The target is the mercuric transport protein periplasmic component from Candidatus Heimdallarchaeota archaeon LC_3, possibly one domain of it.

Target sequence: MLNKKISKFSIFGMNCGNCVRNIRNSLTKIKGIDRVSINFFKKEAEIIFDPKFIQISTITEVINSLGYKGQEIATFELNQ

Starting binder, a nanobody (VHH) numbered sequentially along the chain shown: QVQLQESGGGLVQAGGSLRLSCAASGTTLSTYNIGWYRQAPGKERELVAGIIDGTLTLYADSVKGRFTISRDNAKNTVYLQMNSLKPEDTAVYYCAVTTNRFILSADSMSYWGQGTQVTVSS

Predicted complex (target, then binder):
């Protein structure tokens, strides 16, 4: 059974309160994204996703397309 | 008033096994995201294993296949079964819990245990 993953990202350029909502809303629309948690003060996100539908590189591209700089820091497999 | 107490650490030869326990009081563990962290001298605390959203488990690559996290809700206790231990596993092991959805950063943990020393000799 294919397991989901959780990844930690740094997100540079989050300088306003609306940044969190914009990033969260854009990512949660994408097939395979299960949960997006964003810490505005640390400029970090934890994202749970299904690698069958979406890859870390695509998540990064979405963050970057919104005008920020995303970088994956760590990734773990989630097992049932 | 939440308290976490680790136990089960000690000295063991490489290849051996230990089972760490973390008993909770003042709360019900089943409502938390739970992590085992370790800290070797001169290094930062690192996440070793976790239980999130009630049932999902995760493991650091360095311990995958050797360590197993589990929970006994009736005893309000979380365990870390550590098999095939290596000298590199030598560290103080801490359990930590949070209701925060951020579970990959030590800074996001709400309560910490006191730690239990694990020493693996060659």

The structures described here are computed models, and "better" or "worse" reflects predicted interface scores, not measured affinities.

The first candidate carries a single mutation, F102L, in CDR3. Predicted binding is improved, and Leu102 enters the working design. In the starting design, Phe102 lies against target residues Ser37, Ile38, Asn39 and Glu46. Leu102 keeps Ser37, Asn39 and Glu46 but gives up Ile38. The contacts therefore shrink while the score rises, and they don't explain the gain. What the result does show is that an aromatic ring isn't required here, and that a smaller aliphatic side chain is predicted to serve better.

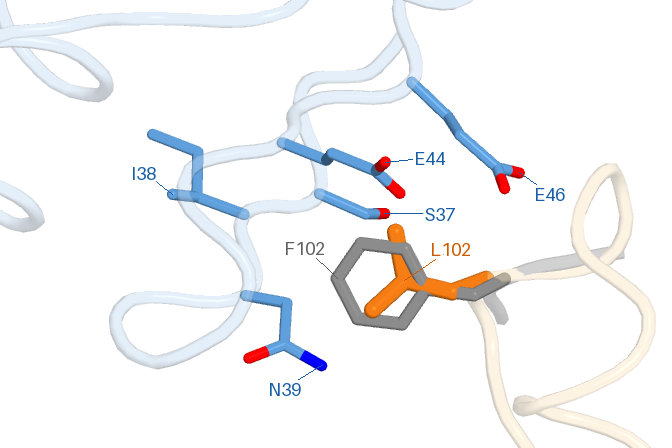
F102L, with the old side chain in gray, the new one in orange and target residues Ser37, Ile38, Asn39, Glu44 and Glu46 in blue. Here and below, any dashes link polar atoms that lie close in one sampled model; the discussion ignores those that don't recur across predictions.

The next candidate, D53W/T57Y, changes two CDR2 positions. Its predicted binding is reduced, so the working design stays as it is. Asp53 forms a salt bridge with target Arg35. Trp53 still lies over Arg35 and also reaches Ile48, but it has no negative charge to pair with the arginine, which probably costs more than the extra surface returns. At position 57, the backbone-to-backbone hydrogen bond with target Asn79 survives the change to Tyr. The two mutations came together, so the loss can't be assigned to either alone.

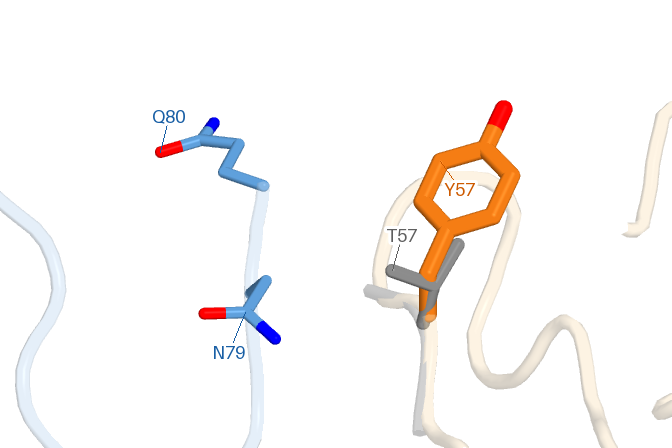
T57Y beside target residues Asn79 and Gln80.

L102T/I103L alters two neighboring CDR3 residues and scores below the working design; it is not carried forward. Leu102 touches target Ser37, Asn39 and Glu46, whereas Thr102 keeps only Glu46. Ile103 sits against target Ile6 and its backbone hydrogen-bonds to Glu46; Leu103 holds the hydrogen bond but loses the Ile6 contact. A new backbone hydrogen bond from binder Thr57 to target Asn79 doesn't make up the difference. The likely reason is lost side-chain contact at both positions, with Thr also being shorter and more polar than Leu.

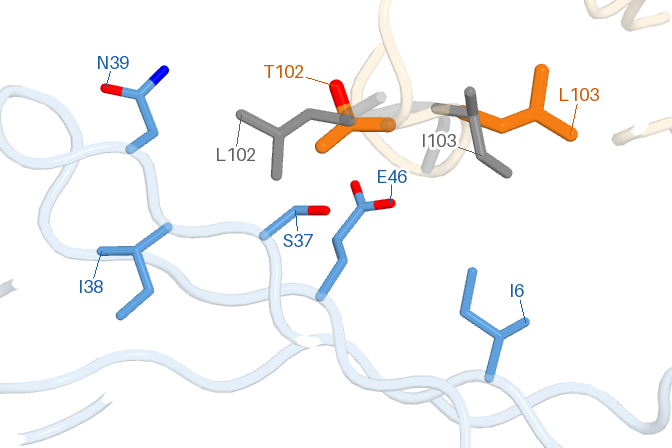
L102T and I103L among target residues Ile6, Ser37, Ile38, Asn39 and Glu46.

In CDR2, L56T/T57F also gives reduced predicted binding, and the working design is kept. Leu56 rests on target Met1 and Gln80, near the two ends of the target chain. Thr56 turns to Leu78 instead. Phe57 retains the backbone pairing with Asn79, just as Tyr57 did. One plausible cause is that a small polar side chain covers Met1 less well than Leu does, but the pair leaves open how much Phe57 contributes.

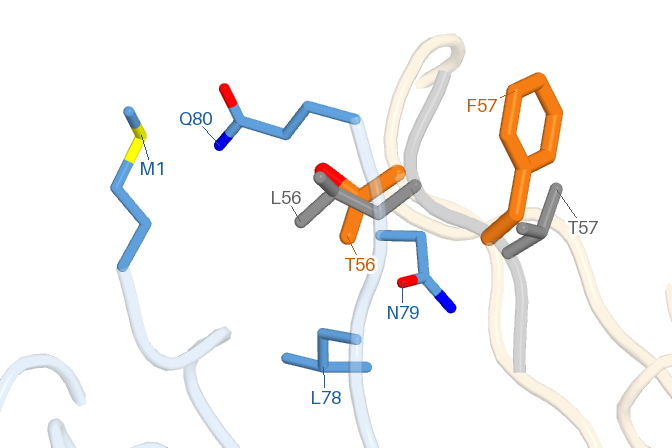
L56T and T57F near target residues Met1, Leu78, Asn79 and Gln80.

D53Y/L104V pairs a CDR2 mutation with one in CDR3. Predicted binding is reduced by a large margin, and the candidate is dropped. Tyr53 behaves much as Trp53 did, lying on target Arg35 and Ile48 without the salt bridge. Leu104 is a central CDR3 contact, touching target Ile6, Lys8, Glu46 and Phe76 while its backbone hydrogen-bonds to Glu46. Val104 keeps every one of those contacts, and Ser105 even adds a backbone hydrogen bond to Glu46. The contact list thus accounts for the lost charge pairing but not for the full size of the drop; Val is smaller than Leu and may simply fill the space less completely.

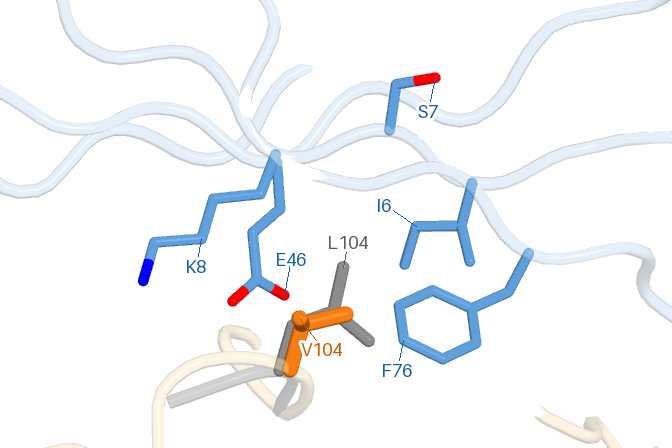
L104V facing target residues Ile6, Ser7, Lys8, Glu46 and Phe76.

L102V/L104V trims two CDR3 leucines at once, and again the candidate scores far below the working design, which stands. Val102 keeps target Ser37 and Glu46 but loses Asn39. Val104 again shows the same partners as Leu104, and the extra Ser105 backbone hydrogen bond to Glu46 returns. Less hydrophobic bulk at two neighboring contact points is a reasonable explanation. L104V has now appeared in two heavily penalized pairs, which is suggestive, though neither pair isolates it.

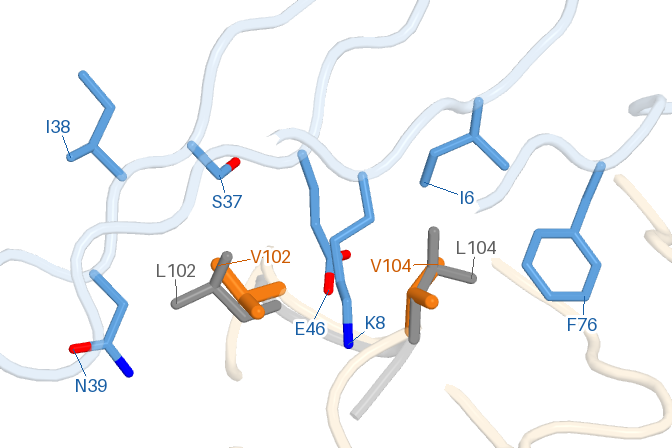
L102V and L104V with target residues Ile6, Lys8, Ser37, Ile38, Asn39, Glu46 and Phe76.

With L56Y/L104Y, tyrosine replaces leucine in both CDR2 and CDR3. Predicted binding is much reduced, and nothing is carried forward. The model no longer settles on a dependable placement for this binder, so no new contacts can be read with any trust. Before the change, Leu56 covers target Met1 and Gln80, and Leu104 sits among Ile6, Lys8, Glu46 and Phe76. Tyr is bulkier and carries a polar hydroxyl, so it may not fit where Leu104 does, but the shared loss could also involve position 56.

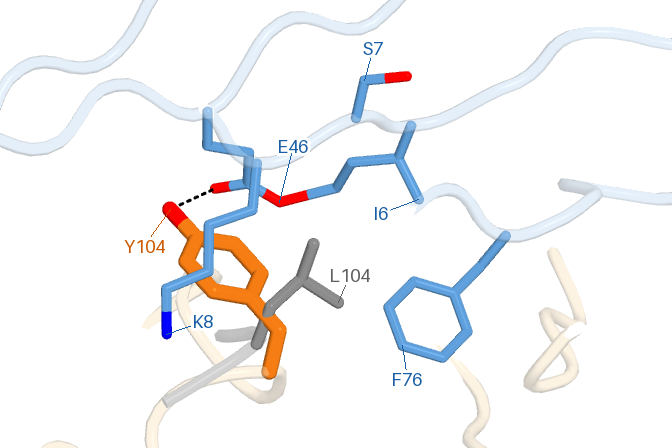
L104Y and target residues Ile6, Ser7, Lys8, Glu46 and Phe76.

T55P/S105A makes two small changes, one in CDR2 and one in CDR3. The candidate scores below the working design and is set aside. Residue 55 has only marginal contact with target Asn79 and Gln80, whether it is Thr or Pro. Ser105 lies at the edge of target Lys8, Glu44 and Glu46; Ala105 gains a backbone hydrogen bond to Glu46 but no longer has a hydroxyl to offer these charged neighbors. That missing polar group may matter, although the proline, which stiffens a backbone, could equally be responsible.

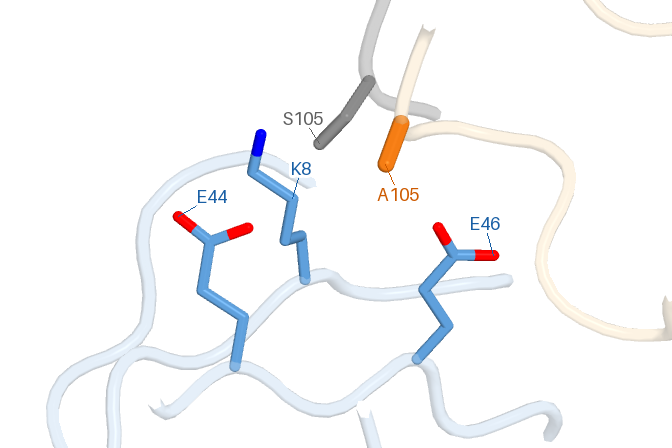
S105A near target residues Lys8, Glu44 and Glu46.

L58P/L102F combines a CDR2 proline with the return of Phe102. Predicted binding falls a long way, and the working design is unchanged. Phe102 recovers its contact with target Ile38, so the added surface once more fails to bring a better score. Pro58 still touches target Phe76 and Leu78, as Leu58 did, but its surroundings shift: Ile52 loses Leu78, while Thr57 and Tyr59 pick up new contacts with Asn79 and Glu77. This suggests that proline disturbs the local CDR2 backbone, though Phe102 may share in the loss.

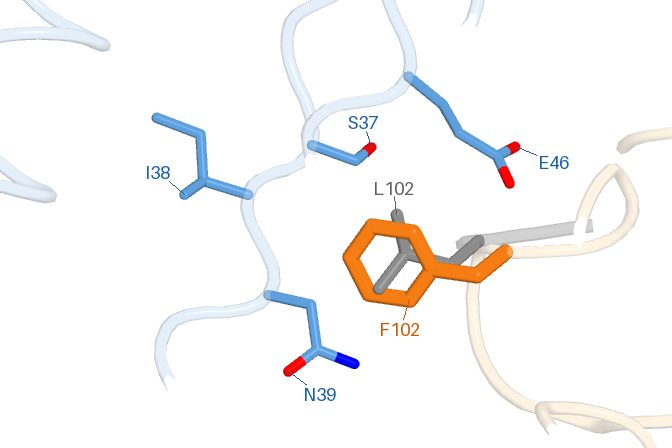
L102F beside target residues Ser37, Ile38, Asn39 and Glu46.

Two more CDR2 mutations, D53V/T55S, leave predicted binding much reduced, and they go no further. Val53 has no lasting contact with the target, so the salt bridge to Arg35 disappears with nothing in its place. Ser55 remains as peripheral as Thr55. A second salt bridge, from binder Asp107 to target Lys42, is also absent from this model. Losing charge pairing is the natural reading, with Asp53 the more likely source because residue 55 does so little in either form.

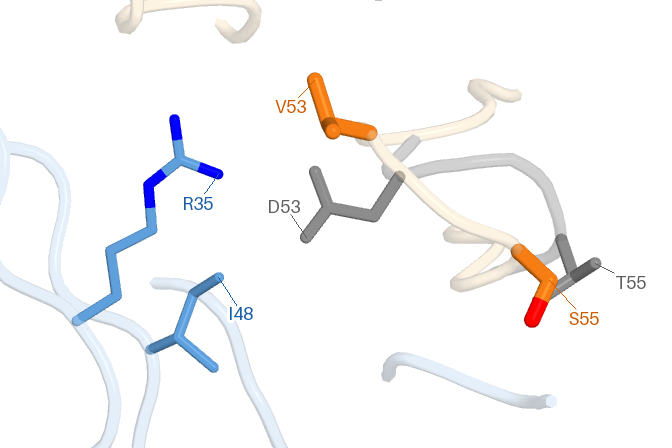
D53V and T55S, with target residues Arg35 and Ile48.

S108L is a single CDR3 mutation, and predicted binding is essentially unchanged; the working design keeps Ser108. The serine has no steady contact with the target. Leu108 does find one, lying along target Lys42, and Leu102 gains a touch on Ala45. Extra contact brings no benefit here, perhaps because a greasy side chain gains little from a charged lysine.

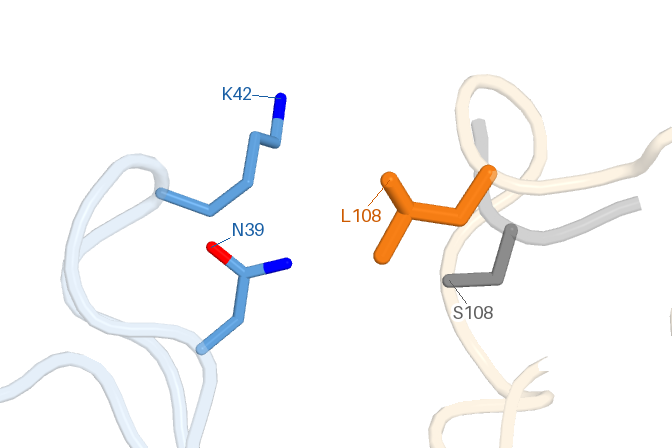
S108L near target residues Asn39 and Lys42.

D53E/I103N touches both CDR2 and CDR3, and its predicted binding is far below that of the working design, which remains in place. The model gives no trustworthy placement, so the new contacts are unknown. Glu53 keeps the negative charge of Asp53 on a longer side chain. Asn103 replaces the hydrophobic Ile103 that meets target Ile6, and a polar amide is a poor match for that partner. Asn103 is therefore the easier change to blame, but the pair doesn't prove it.

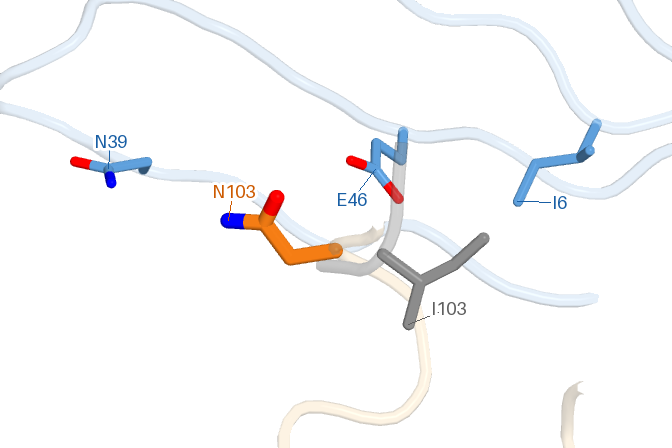
I103N laid onto the earlier design's pose, with target residues Ile6, Asn39 and Glu46.

L58Y/I103L again joins CDR2 to CDR3. It scores far below the working design and isn't adopted. Tyr58 still lies on target Phe76 and Leu78, and the Thr57 side chain gains a hydrogen bond to the backbone of Asn79. Leu103 repeats what it did earlier, keeping the backbone hydrogen bond to Glu46 while losing Ile6. That lost hydrophobic contact may contribute, as may the polar hydroxyl that Tyr brings to a hydrophobic patch.

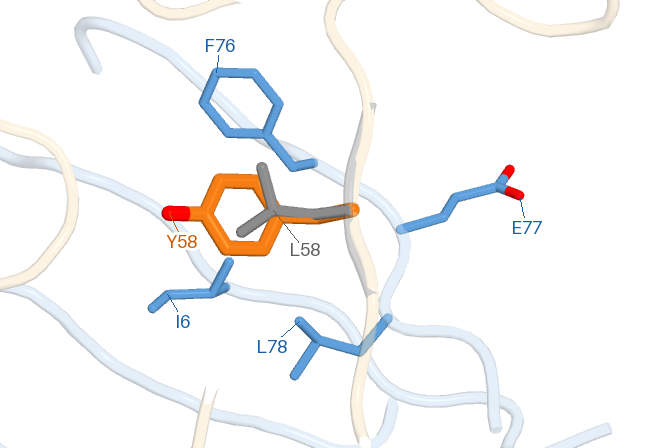
L58Y with target residues Ile6, Phe76, Glu77 and Leu78.

T55R/M109Y changes two residues that hardly meet the target. Predicted binding is improved, and both mutations join the working design. Arg55 has only a glancing contact with target Asn79, and Tyr109, like Met109 before it, has no steady contact at all. The one visible gain is a backbone hydrogen bond from Thr57 to Asn79. These contacts don't clearly explain the improvement, nor do they show which mutation matters more.

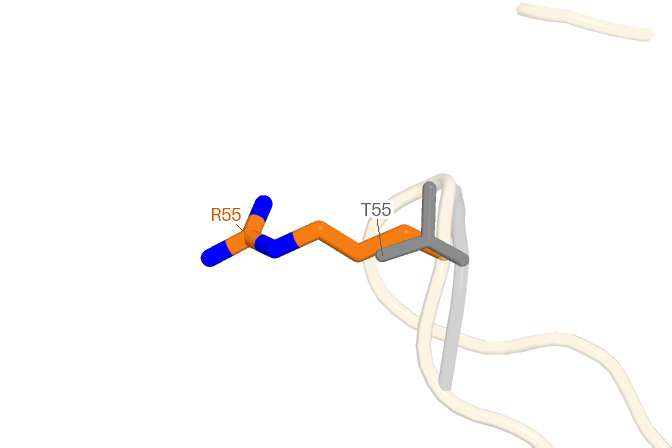
T55R, with no target residue close enough to be drawn.

On this updated background, L104Y/S105Q gives much reduced predicted binding, and the working design holds. Leu104 has its usual hydrophobic and backbone contacts, while Ser105 hydrogen-bonds to target Lys8 and Glu44. With Tyr104 and Gln105 the model again finds no dependable placement. Both new side chains are larger than the ones they replace, so crowding is plausible. Tyr104 has now been part of two severe losses, each time with a different partner.

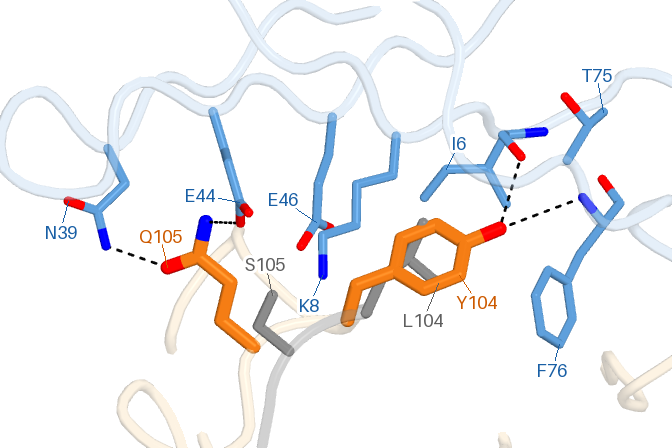
L104Y and S105Q among target residues Ile6, Lys8, Asn39, Glu44, Glu46, Thr75 and Phe76.

D53R/L104A is also predicted to be far weaker, and it is rejected. Arg53 places a positive charge close to target Arg35, turning an attraction into a likely repulsion. Ala104 keeps Glu46 and Phe76 and gains a backbone hydrogen bond to Lys8, but its small side chain no longer reaches Ile6. The hydrogen bonds from Ser105 to Lys8 and Glu44 vanish as well. Either mutation could plausibly do damage, and the pair can't divide the cost.

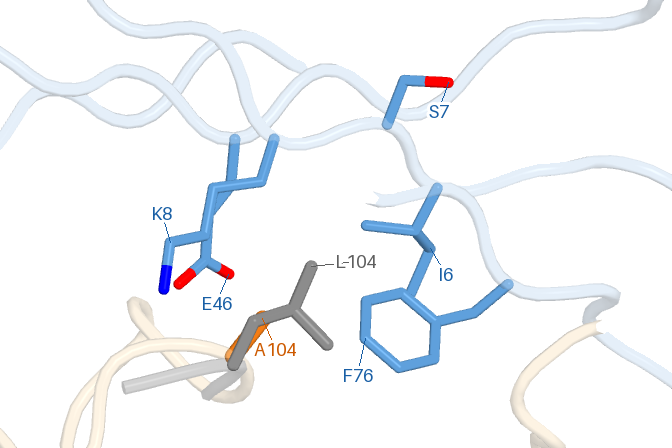
L104A with target residues Ile6, Ser7, Lys8, Glu46 and Phe76.

L58F/L102M exchanges one hydrophobic residue for another in CDR2 and in CDR3. Predicted binding is improved, and both mutations are carried forward. Phe58 covers the same target residues as Leu58, Phe76 and Leu78. Met102 keeps Ser37, Ile38, Asn39 and Glu46 and adds Glu44 and Ala45, while Asp107 gains contact with Lys42. The long, unbranched Met side chain probably helps it reach more of the strand surface, though Phe58 may also contribute.

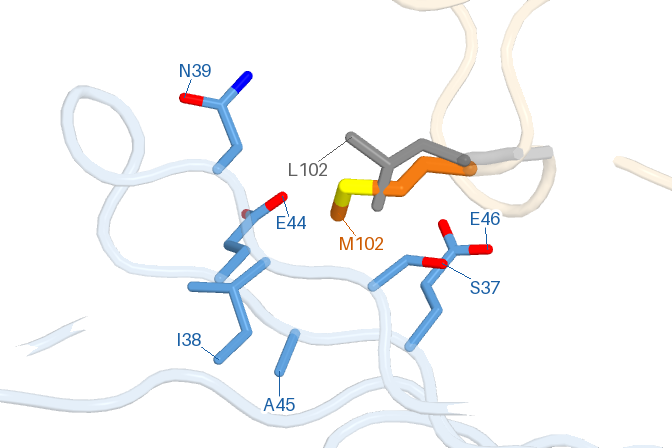
L102M along target residues Ser37, Ile38, Asn39, Glu44, Ala45 and Glu46.

T57M/F58E returns to CDR2, and predicted binding drops sharply; the working design is retained. Thr57 holds two backbone hydrogen bonds with target Asn79, and Phe58 lies on Phe76 and Leu78. After the change there is no reliable placement to inspect. A charged Glu58 suits that hydrophobic pair badly, which is the likeliest problem, but Met57 can't be cleared.

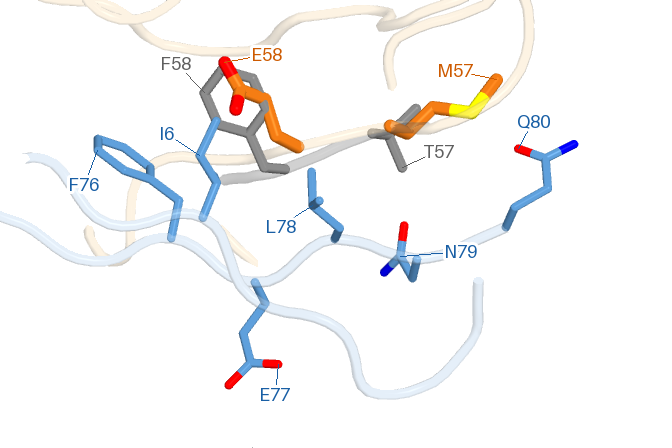
T57M and F58E near target residues Ile6, Phe76, Glu77, Leu78, Asn79 and Gln80.

R55I/M102F scores below the working design, so Arg55 and Met102 stay. Ile55 makes firmer contact with target Gln80 than Arg55 does. Phe102 gives up Glu44 and Ala45, and the Thr57 backbone hydrogen bond to Asn79 is lost, while Arg101 and Ser105 gain hydrogen bonds to Ser37 and Lys42. The narrower reach of the rigid Phe ring is a likely factor, with the loss of Arg55 a possible second.

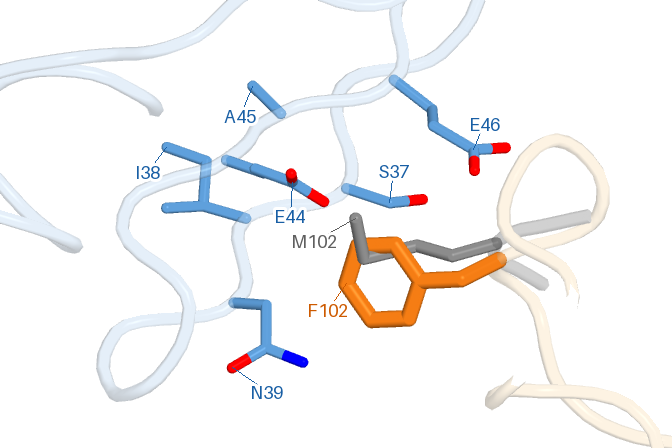
M102F with target residues Ser37, Ile38, Asn39, Glu44, Ala45 and Glu46.

The best design overall is therefore the one carrying T55R, L58F, F102M and M109Y relative to the start, and its predicted binding is improved by a large margin.

Final design: QVQLQESGGGLVQAGGSLRLSCAASGTTLSTYNIGWYRQAPGKERELVAGIIDGRLTFYADSVKGRFTISRDNAKNTVYLQMNSLKPEDTAVYYCAVTTNRMILSADSYSYWGQGTQVTVSS

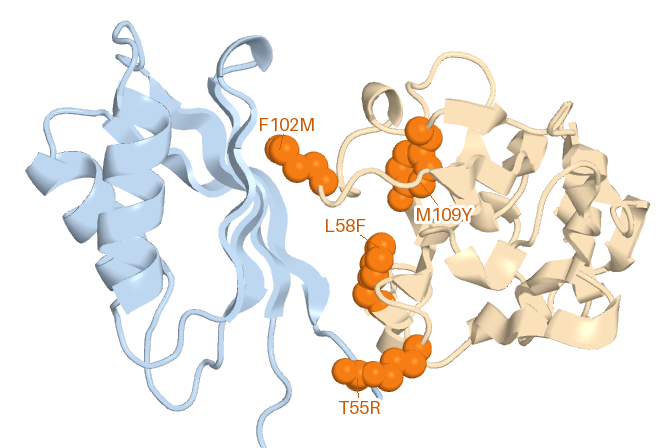
The whole final complex, with the target in pale blue, the binder in pale orange and the side chains that differ from the start as orange spheres.

The predictions favor a binder that lays a hydrophobic CDR3 along the target's strands and anchors its edges with charge. Position 104 carries much of the interface and wants Leu: Val, Ala and Tyr all appear only in badly penalized pairs. Position 103 favors Ile, which meets target Ile6; Leu loses that contact, and Asn came with a severe loss. At 102, a flexible hydrophobic side chain works best. Leu beats Phe in a direct comparison, and Met arrives in a better-scoring pair, while Thr, Val and a return to Phe all sit in losing ones.

Position 53 should keep Asp opposite target Arg35. Aromatic, aliphatic and positively charged replacements all lose the salt bridge, and even Glu fared badly, though always beside a second mutation. Asp107 opposite Lys42 and Lys64 opposite Glu77 offer similar charge pairing and are worth preserving, although neither was varied. Position 58 needs a hydrophobic side chain against Phe76 and Leu78, with Leu or Phe favored and Pro, Tyr and Glu best avoided. Thr57 and Ser105 are safest left alone, as is Leu56, since every pair that changed them lost ground.

Around the rim, contact is a weak guide. Arg55 and Tyr109 came with an improvement they barely explain, and Leu108 added contact for no gain. One feature remains open to question: binder Arg101 lies close to target Arg35, a pairing of like charges that no candidate tested. Mutating one position at a time would best settle which of these paired lessons hold.